Interviewer: A loop tryptophan marks this site on the target, a pyridoxamine 5'-phosphate oxidase N-terminal domain-containing protein.

The target sequence is: MTATTTLSDELKTYIDEAKVFATVATNGPGGQPHLTVVWLARDGDDLLFSTTVDRQQGKNLAADPRVTVLINPPEKPYVYAEIRGTATLTPDPDRTLPDQLSLKYTGQRYAEFNPASAQDGDRIVVRVTPRKVVGRF

The starting 75-residue minibinder is: GYHVEYLSDFSEDEIRAELERLVKKYGYPPSDARRIMAAYRRGREEVRYLVKLLMNADPDIYHYLLQALIEAAAQ

This is the structural model for those sequences.
């Protein structure tokens, strides 16, 4: 297997150190793009975010794994990365990724920060493998 | 060229309704939603940015963004 594009060191550092609000594009019904803002984590060259099987974003990725992630720091409006990749979906029954993300962004485990999350549907990890990275980062 | 005057998927009424729903859901007073809407209408840049994020956010981050909006609107 050959990687065609990887994240730069500068982008990796930003993802790790900042509270990134990433915009994620998935292919919706009829080819209509669906955009969602999510919390983001990194695992090596891959990007991770959490969703559920029943959310539109989850349904879209199950049907078509093509995904684009935009990172555009609000403090640097002309700096951006568009990361085009492929999603791999894995179950997250223990809600490990929501906890990891919540600890990073809020300092609390997810259920403590958002008790209503007990009502969430089946959790999945979305792993984005980059295929092409474009932009000015 | 072209002009990009204003692009929004959501009216002010829709934004207000969502803010009212979220403050109730997370136990904040209705006055917090009113302050956020006032700051939004005045064109406060940080508030308008956070509202755009909130209206397009995955539900996982609604509470975080609402807290950020409450703080931003109080300044």
């Amino acid at each position: 297997m050959t990687a065609t594009t990887t994240l730069s060191d500068e982008l990796k550092t930003y993802i790790d150190e900042a509270k990134v609000f990433a915009t994620v594009a998935t292919n919706g019904p009829g080819g209509q793009p669906h955009l969602t803002v999510v919390w983001l984590a990194r695992d090596g060259d891959d990007l991770l975010f959490s969703t559920t099987v029943d959310r539109q974003q989850g349904k879209n990725l199950a049907a078509d794994p093509r995904v684009t992630v935009l990172i555009n720091p609000p403090e640097k409006p002309y700096v951006y990365a568009e990361i085009r990749g492929t999603a791999t979906l894995t179950p997250d029954p223990d809600r490990t990724l929501p906890d990891q993300l919540s600890l990073k962004y809020t300092g609390q485990r997810y259920a403590e920060f958002n008790p209503a999350s007990a009502q969430d549907g089946d959790r999945i990890v979305v792993r984005v493998t980059p295929r092409k990275v474009v932009g000015r980062f | 060229g072209y002009h990009v005057e204003y692009l929004s998927d959501f009216s002010e009424d829709e934004i207000r309704a969502e803010l009212e729903r979220l403050v109730k859901k997370y136990g904040y007073p209705p006055s917090d939603a009113r302050r956020i809407m006032a700051a939004y209408r005045r064109g406060r840049e940080e508030v308008r940015y956070l509202v755009k994020l909130l209206m397009n956010a995955d539900p996982d981050i609604y509470h975080y963004l609402l807290q950020a909006l409450i703080e931003a609107a109080a300044q």

How do they meet?

Designer: Every structure and effect on binding here comes from computation, not experiment. The binder's fourth helix lays Ile61 and Tyr64 against the target's Trp39 and Phe21. Binder Asn56 and Asp58 make backbone hydrogen bonds to target Val37, while binder Asp58 and Asp60 pair with target Arg55.

Interviewer: Binder Ile61 touches target Phe21, Val37 and Trp39; Lys25, in the first helix, has no lasting contact. Is Lys25Leu with Ile61Leu a gain-of-affinity change?

Designer: Yes, predicted affinity improves, and this becomes the parent sequence for further mutations. Leu61 also reaches target Val38, perhaps because its branching fits better, though either mutation could be responsible.

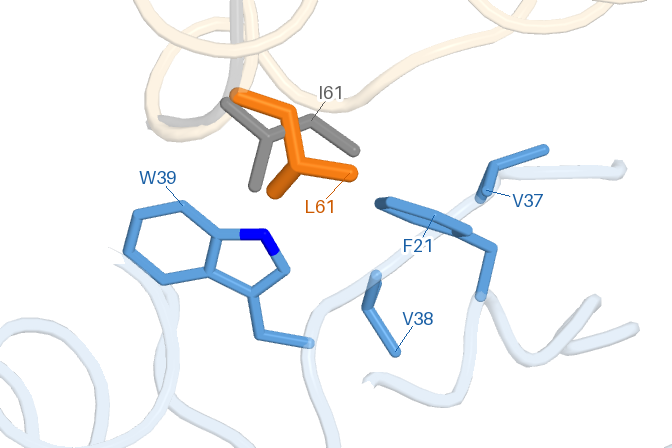
Ile61Leu beside target Phe21, Val37, Val38 and Trp39, with the old side chain gray, the new orange and target residues blue. Only one of the repeated predictions is pictured each time, with dashes for its possible hydrogen bonds; the description keeps to bonds found in a majority of the models.

Interviewer: In the binder's loop, Ala57 grazes target Thr36 and Val37, while Asp58 holds Val37 and Arg55. Would you expect Ala57Arg with Asp58Phe to destabilise the complex?

Designer: Yes, it is predicted to be greatly destabilised, with no reliable binding arrangement. Removing an acid and adding a positive charge near target Arg55 probably spoils the charge match.

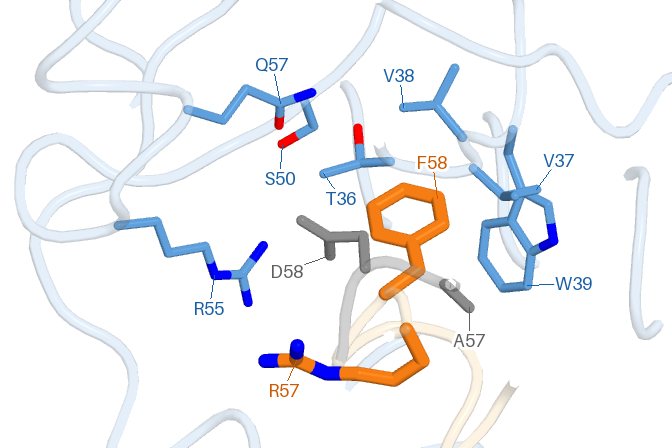
Ala57Arg and Asp58Phe near target Thr36, Val37 and Arg55.

Interviewer: Would Asp58Glu at that same position, plus Ala68Arg away from the contacts, bind less well than the parent sequence?

Designer: No, it is predicted to bind better, and both are kept. Glu58 retains the old interactions, hydrogen-bonds to target Thr36 and rests against Thr36 and Gln57. Its extra reach plausibly helps, although Arg68 may contribute.

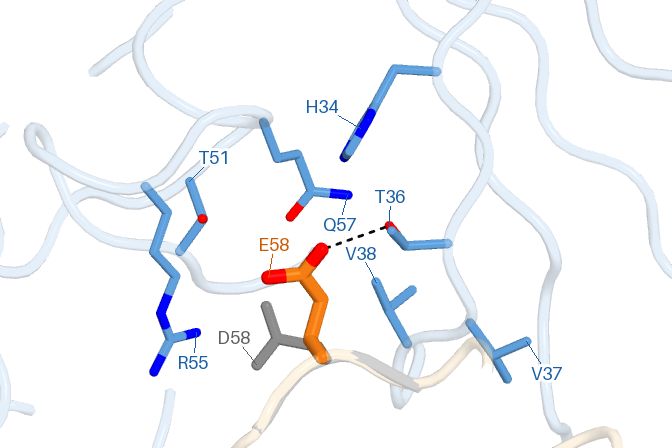
Asp58Glu near target Thr36, Val37, Arg55 and Gln57.

Interviewer: Binder Tyr49, in the third helix, touches target Pro74. If Tyr49Val went in with Glu58His and Leu61Ser, would the complex be more or less stable?

Designer: Far less stable in the prediction, with no dependable placement. Losing a salt bridge and hydrophobic packing together could explain it.

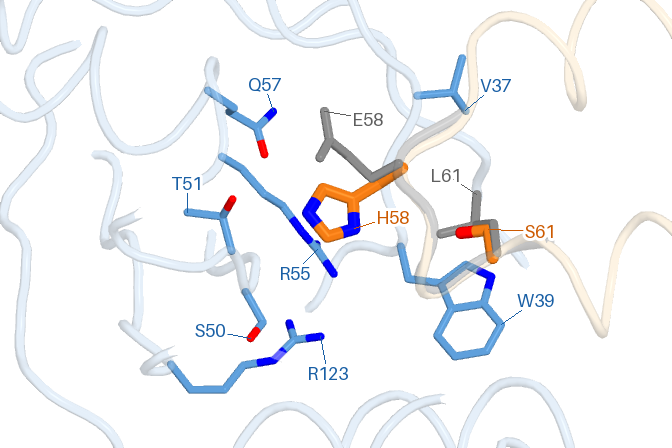
Glu58His and Leu61Ser, overlaid on the earlier pose, near target Val37, Trp39 and Arg55.

Interviewer: Binder Tyr64 sits against target Phe21, Trp39 and Phe113. How does Tyr64Leu with Tyr49Val compare with the parent sequence in affinity?

Designer: It falls far short in the model, and its position is uncertain. The target's aromatic cluster may need a broad ring against it, but two tyrosines are lost at once.

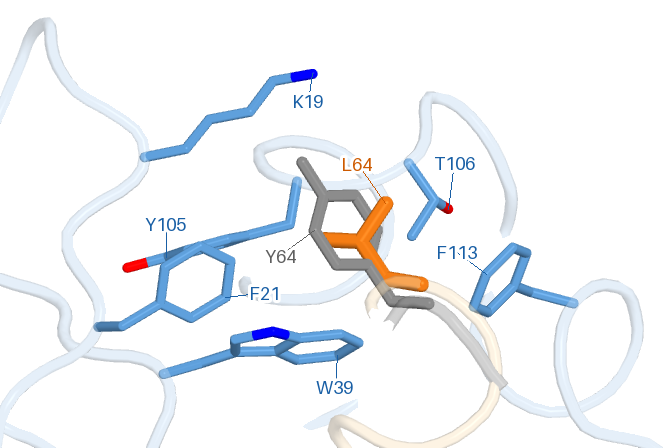
Tyr64Leu among target Phe21, Trp39 and Phe113.

Interviewer: Binder loop residue Tyr6 touches target Leu35. Is Tyr6Phe, with Leu61Phe and Tyr64Trp at the aromatic patch, likely to strengthen binding?

Designer: No, predicted binding weakens greatly. Phe6 adds target Thr23 and Leu70, and Trp64 adds Thr106, but Phe61 loses Val37, and binder Glu58 loses its backbone bond there. The larger rings may push the binder off that strand.

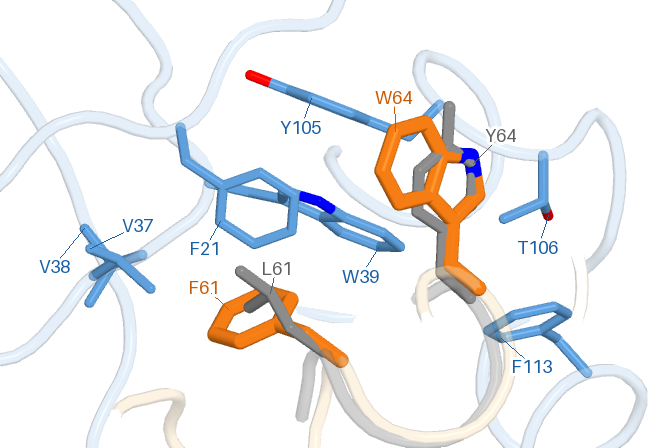
Leu61Phe and Tyr64Trp near target Phe21, Val37, Trp39 and Phe113.

Interviewer: Val4, in the binder's opening loop, has no persistent contact. Is Val4Ala a gain-of-affinity substitution?

Designer: Yes, computed affinity improves, and it is carried forward. Ala4 makes no steady contact either, but binder Tyr2 now meets target Pro74, while binder His3 forms a backbone bond to Pro74 and touches Pro77. The loop may settle differently.

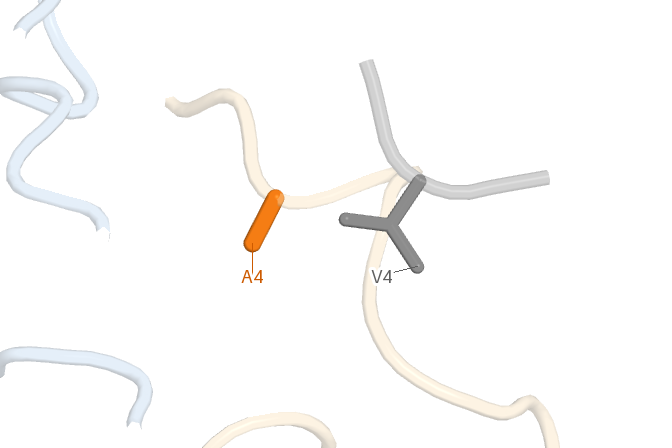
Val4Ala, with the old binder laid onto the new pose and no target residue close enough to draw.

Interviewer: Binder loop residue Leu7 touches target Val37, and Glu58 engages Thr36, Val37, Arg55 and Gln57. Would you expect Leu7Phe with Glu58Thr to destabilise the complex?

Designer: Yes, the modelled complex is less stable. Both positions still meet Val37, but short, neutral Thr58 loses the salt bridge and the Thr36 hydrogen bond. The opening loop also releases target Pro74, so the cost may be shared.

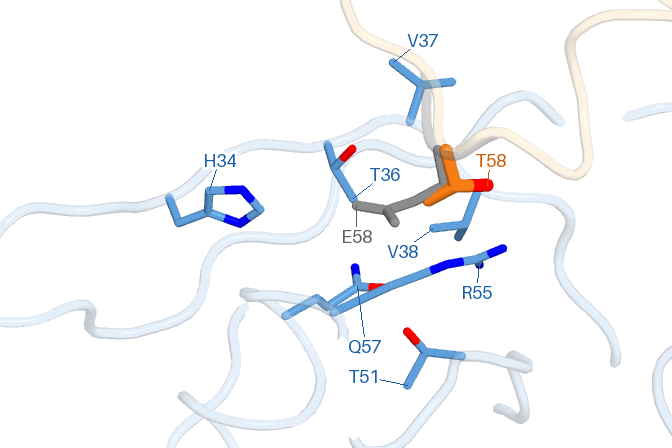
Glu58Thr near target Thr36, Val37, Arg55 and Gln57.

Interviewer: Binder Asp60 bridges target Arg55 and Arg123 and hydrogen-bonds to Tyr110. Would Asp60Asn, with Leu61Ala at the hydrophobic patch, bind less well than the parent sequence?

Designer: Yes, far less well by prediction, and no convincing pose emerges. Asparagine lacks the charge and alanine the bulk, either of which could matter.

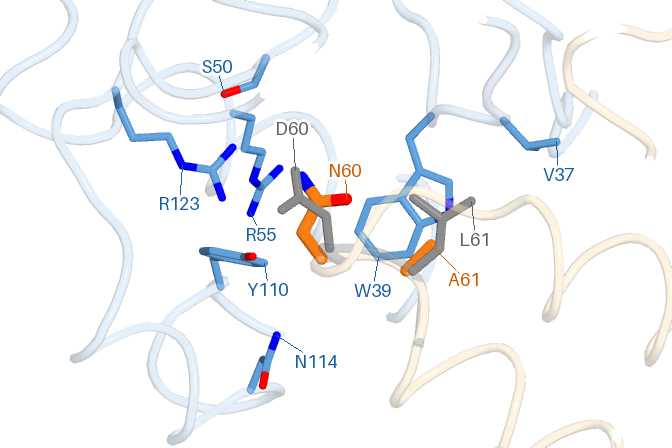
Asp60Asn and Leu61Ala, overlaid on the earlier pose, near target Trp39, Arg55, Tyr110 and Arg123.

Interviewer: Val23, in the binder's first helix, has no regular target partner. With Val23Ala, would the complex be more or less stable?

Designer: About equally stable in the model, so the parent sequence stays. Ala23 also lies outside the interface, which probably explains it.

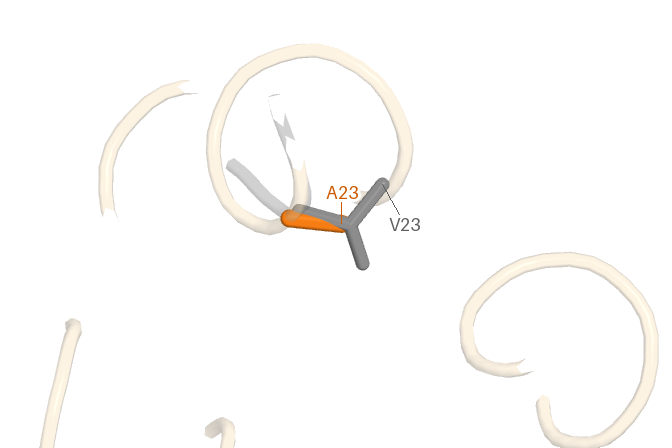
Val23Ala, with no target residue close enough to draw.

Interviewer: Asp13, on that helix, also lacks a target partner. How does Asp13Glu compare in affinity?

Designer: It is predicted to match the parent sequence closely and is not kept. The charge is preserved and no contact appears.

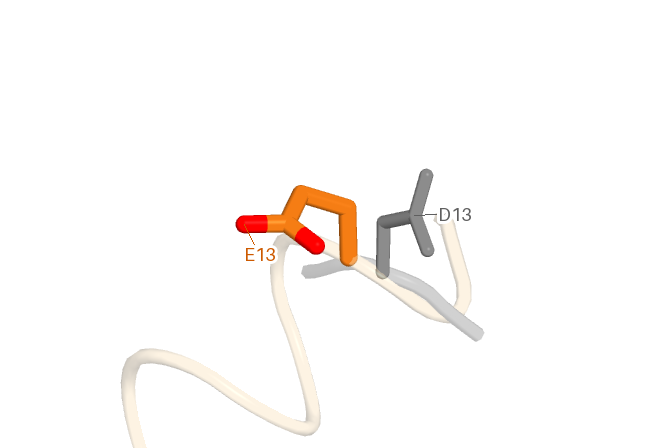
Asp13Glu, with no target residue in drawing range.

Interviewer: Binder Glu58 pairs with target Arg55, and Leu61 covers Phe21, Val37, Val38 and Trp39. Is Glu58Asp with Leu61Gln likely to strengthen binding?

Designer: No, it is expected to weaken binding sharply, with no trustworthy pose. Aspartate is tolerated in earlier designs, so I mainly suspect the polar glutamine facing a hydrophobic surface.

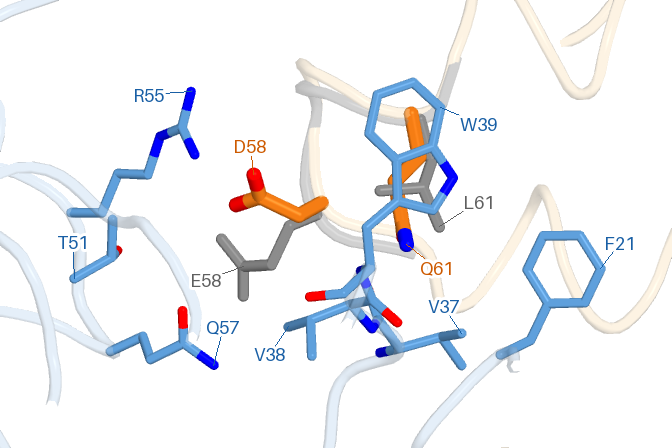
Glu58Asp and Leu61Gln, overlaid on the earlier pose, near target Phe21, Val37, Trp39 and Arg55.

Interviewer: Binder Ala4 and Ser8 in the opening loop, and Leu69 in the fourth helix, make no lasting contacts. Do Ala4Val, Ser8Lys and Leu69Ala together gain affinity?

Designer: Yes, predicted affinity improves, and all three enter the parent sequence, restoring Val4. None gains a target partner, and binder Tyr6 loses its contact with target Asn72, so the contacts do not explain the gain.

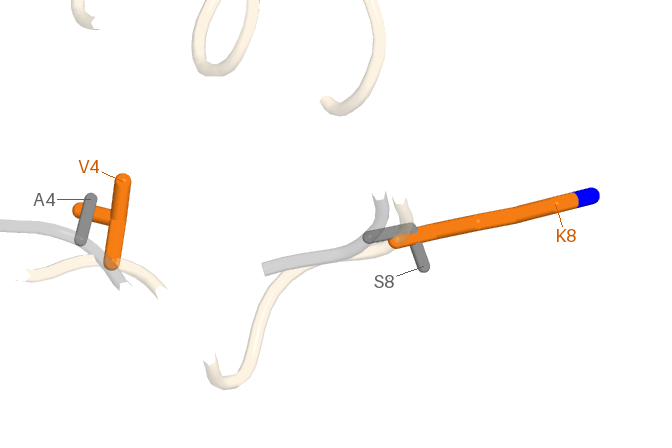
Ala4Val and Ser8Lys, with no target residue near enough to show.

Interviewer: Back at the binder positions facing target Arg55 and Trp39, would you expect Glu58Asp with Leu61Thr to destabilise the complex?

Designer: Yes, the prediction is a large destabilisation. Thr61 keeps target Val38 and Trp39 but loses Phe21 and Val37, while Asp58 keeps its salt bridge but gives up Thr36 and Gln57. Both side chains seem too short to cover the same surface.

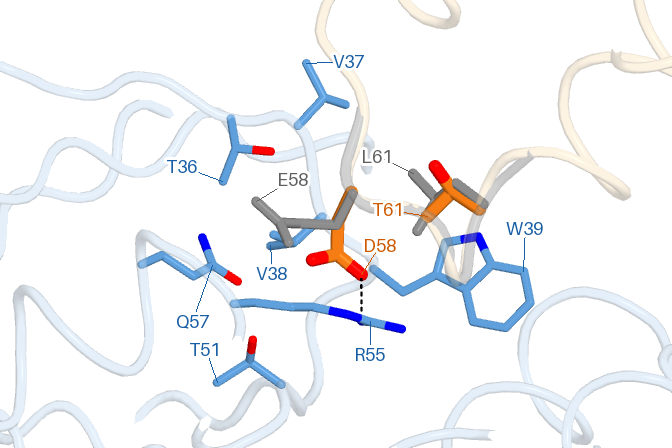
Glu58Asp and Leu61Thr near target Thr36, Val38, Trp39 and Arg55.

Interviewer: Binder Asn56, in the third helix, bonds to target Val37's backbone, and Tyr64 now touches Thr106 as well as the aromatic cluster. Would Asn56Asp with Tyr64Ala bind less well?

Designer: Yes, much less well in the model, which cannot place it reliably. Aspartate could in principle keep a backbone bond, so the missing ring is the likelier cause, though the added charge may matter.

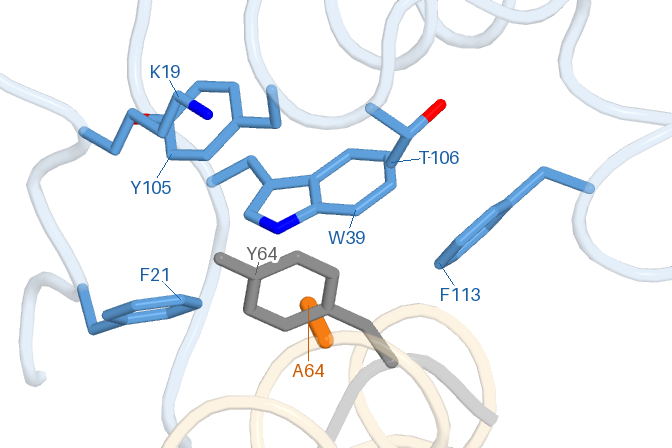
Tyr64Ala among target Phe21, Trp39, Thr106 and Phe113.

Interviewer: Binder Glu58 and Leu61 still hold the target's Val37 strand, while Glu71, in the fourth helix, has no steady partner. With Glu58Asp, Leu61Ala and Glu71Lys, would the complex be more or less stable?

Designer: Much less stable, by prediction. Ala61 reaches only target Trp39, Asp58 again loses Thr36 and Gln57, and binder Tyr26 releases target Asn114. An underfilled hydrophobic patch probably contributes.

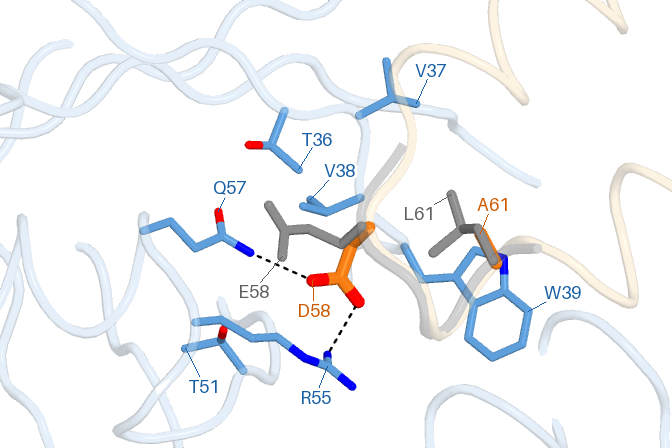
Glu58Asp and Leu61Ala near target Thr36, Val37, Trp39 and Arg55.

Interviewer: Binder Tyr2 touches target Pro74, Ala57 brushes Val37, and His63, in the fourth helix, lies against Phe113 and hydrogen-bonds to its backbone. How does a Tyr2Arg, Ala57Trp and His63Met variant compare in affinity?

Designer: It is predicted to fall far short of the parent sequence, without a credible pose. Methionine cannot replace histidine's hydrogen bond, and tryptophan may crowd the loop, but the effects are inseparable.

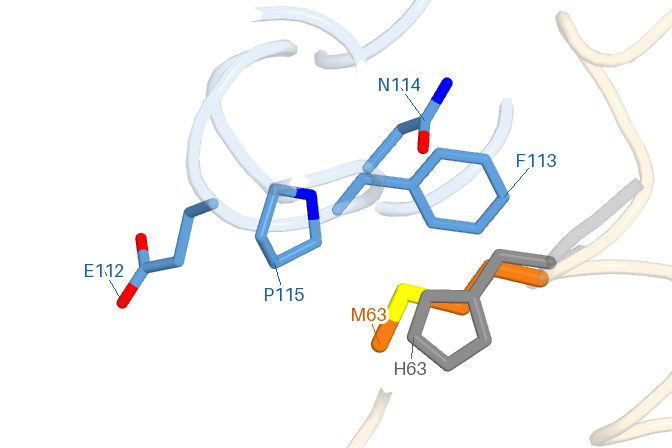
His63Met near target Glu112, Phe113 and Asn114.

Interviewer: Binder Asp60 pairs with both target arginines, and Leu65, on the same helix, touches target Phe21. Is Asp60Glu with Leu65Gln likely to strengthen binding?

Designer: No, computed binding is far weaker and the arrangement unclear. The longer acid may fit poorly between the arginines, or glutamine may be too polar for Phe21.

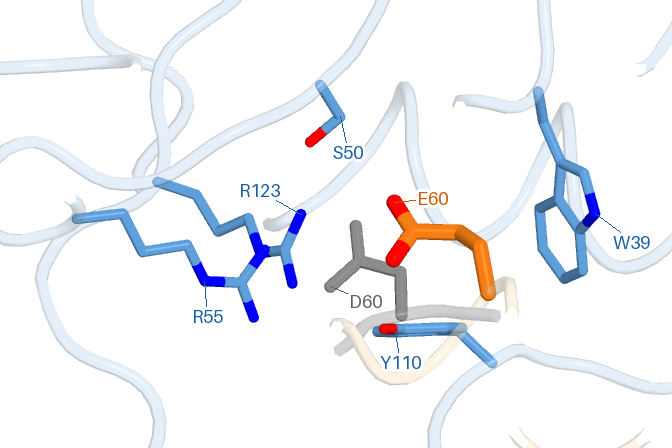
Asp60Glu near target Arg55, Tyr110 and Arg123.

Interviewer: Pro59 starts the binder's fourth helix and rests against target Arg55. Is Pro59Glu a gain-of-affinity substitution?

Designer: No, it reduces predicted affinity. Glu59 gains a salt bridge to Arg55 but sits near target Asp120, and binder Tyr26 loses target Asn114. Repulsion, or losing proline's rigidity, may outweigh the new pairing.

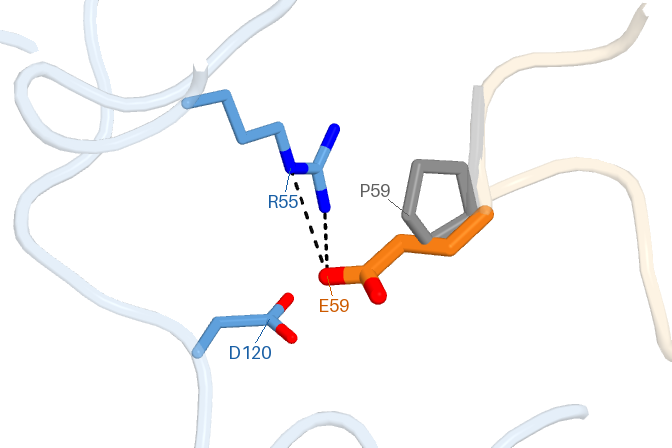
Pro59Glu beside target Arg55 and Asp120.

Interviewer: Which design comes out best overall?

Designer: The one carrying Ser8Lys, Lys25Leu, Asp58Glu, Ile61Leu, Ala68Arg and Leu69Ala. It is predicted to bind far better than the start, with a confidently modelled interface.

Its sequence is: GYHVEYLKDFSEDEIRAELERLVKLYGYPPSDARRIMAAYRRGREEVRYLVKLLMNAEPDLYHYLLQRAIEAAAQ

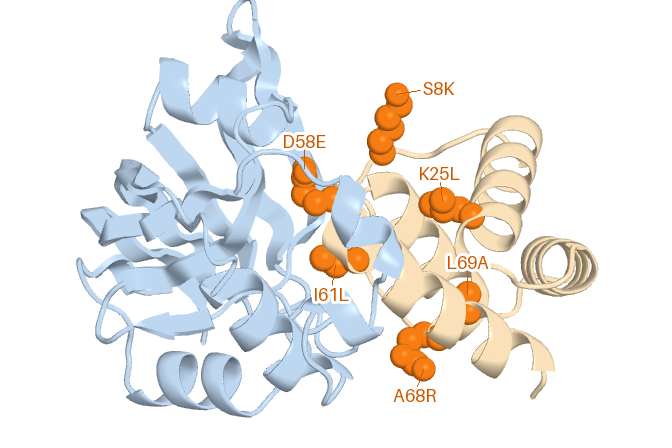
The whole final complex, target pale blue and binder pale orange, with side chains that differ from the start as orange spheres.

Interviewer: What does this target want from a binder?

Designer: The predictions favor a medium-sized hydrophobic side chain, leucine, at binder position 61 against target Phe21, Val37, Val38 and Trp39, with binder His63, Tyr64 and Leu65 covering the aromatic cluster. They favor backbone bonds from positions 56 and 58 to target Val37, glutamate at 58 reaching Thr36 and Arg55, proline at 59, and aspartate at 60 between Arg55 and Arg123.

They disfavor small, polar or aromatic residues at 61, replacing Tyr64, losing either acid, and bulk at 57, though that evidence comes from combined mutations. An extra acid at 59 is disfavored on its own.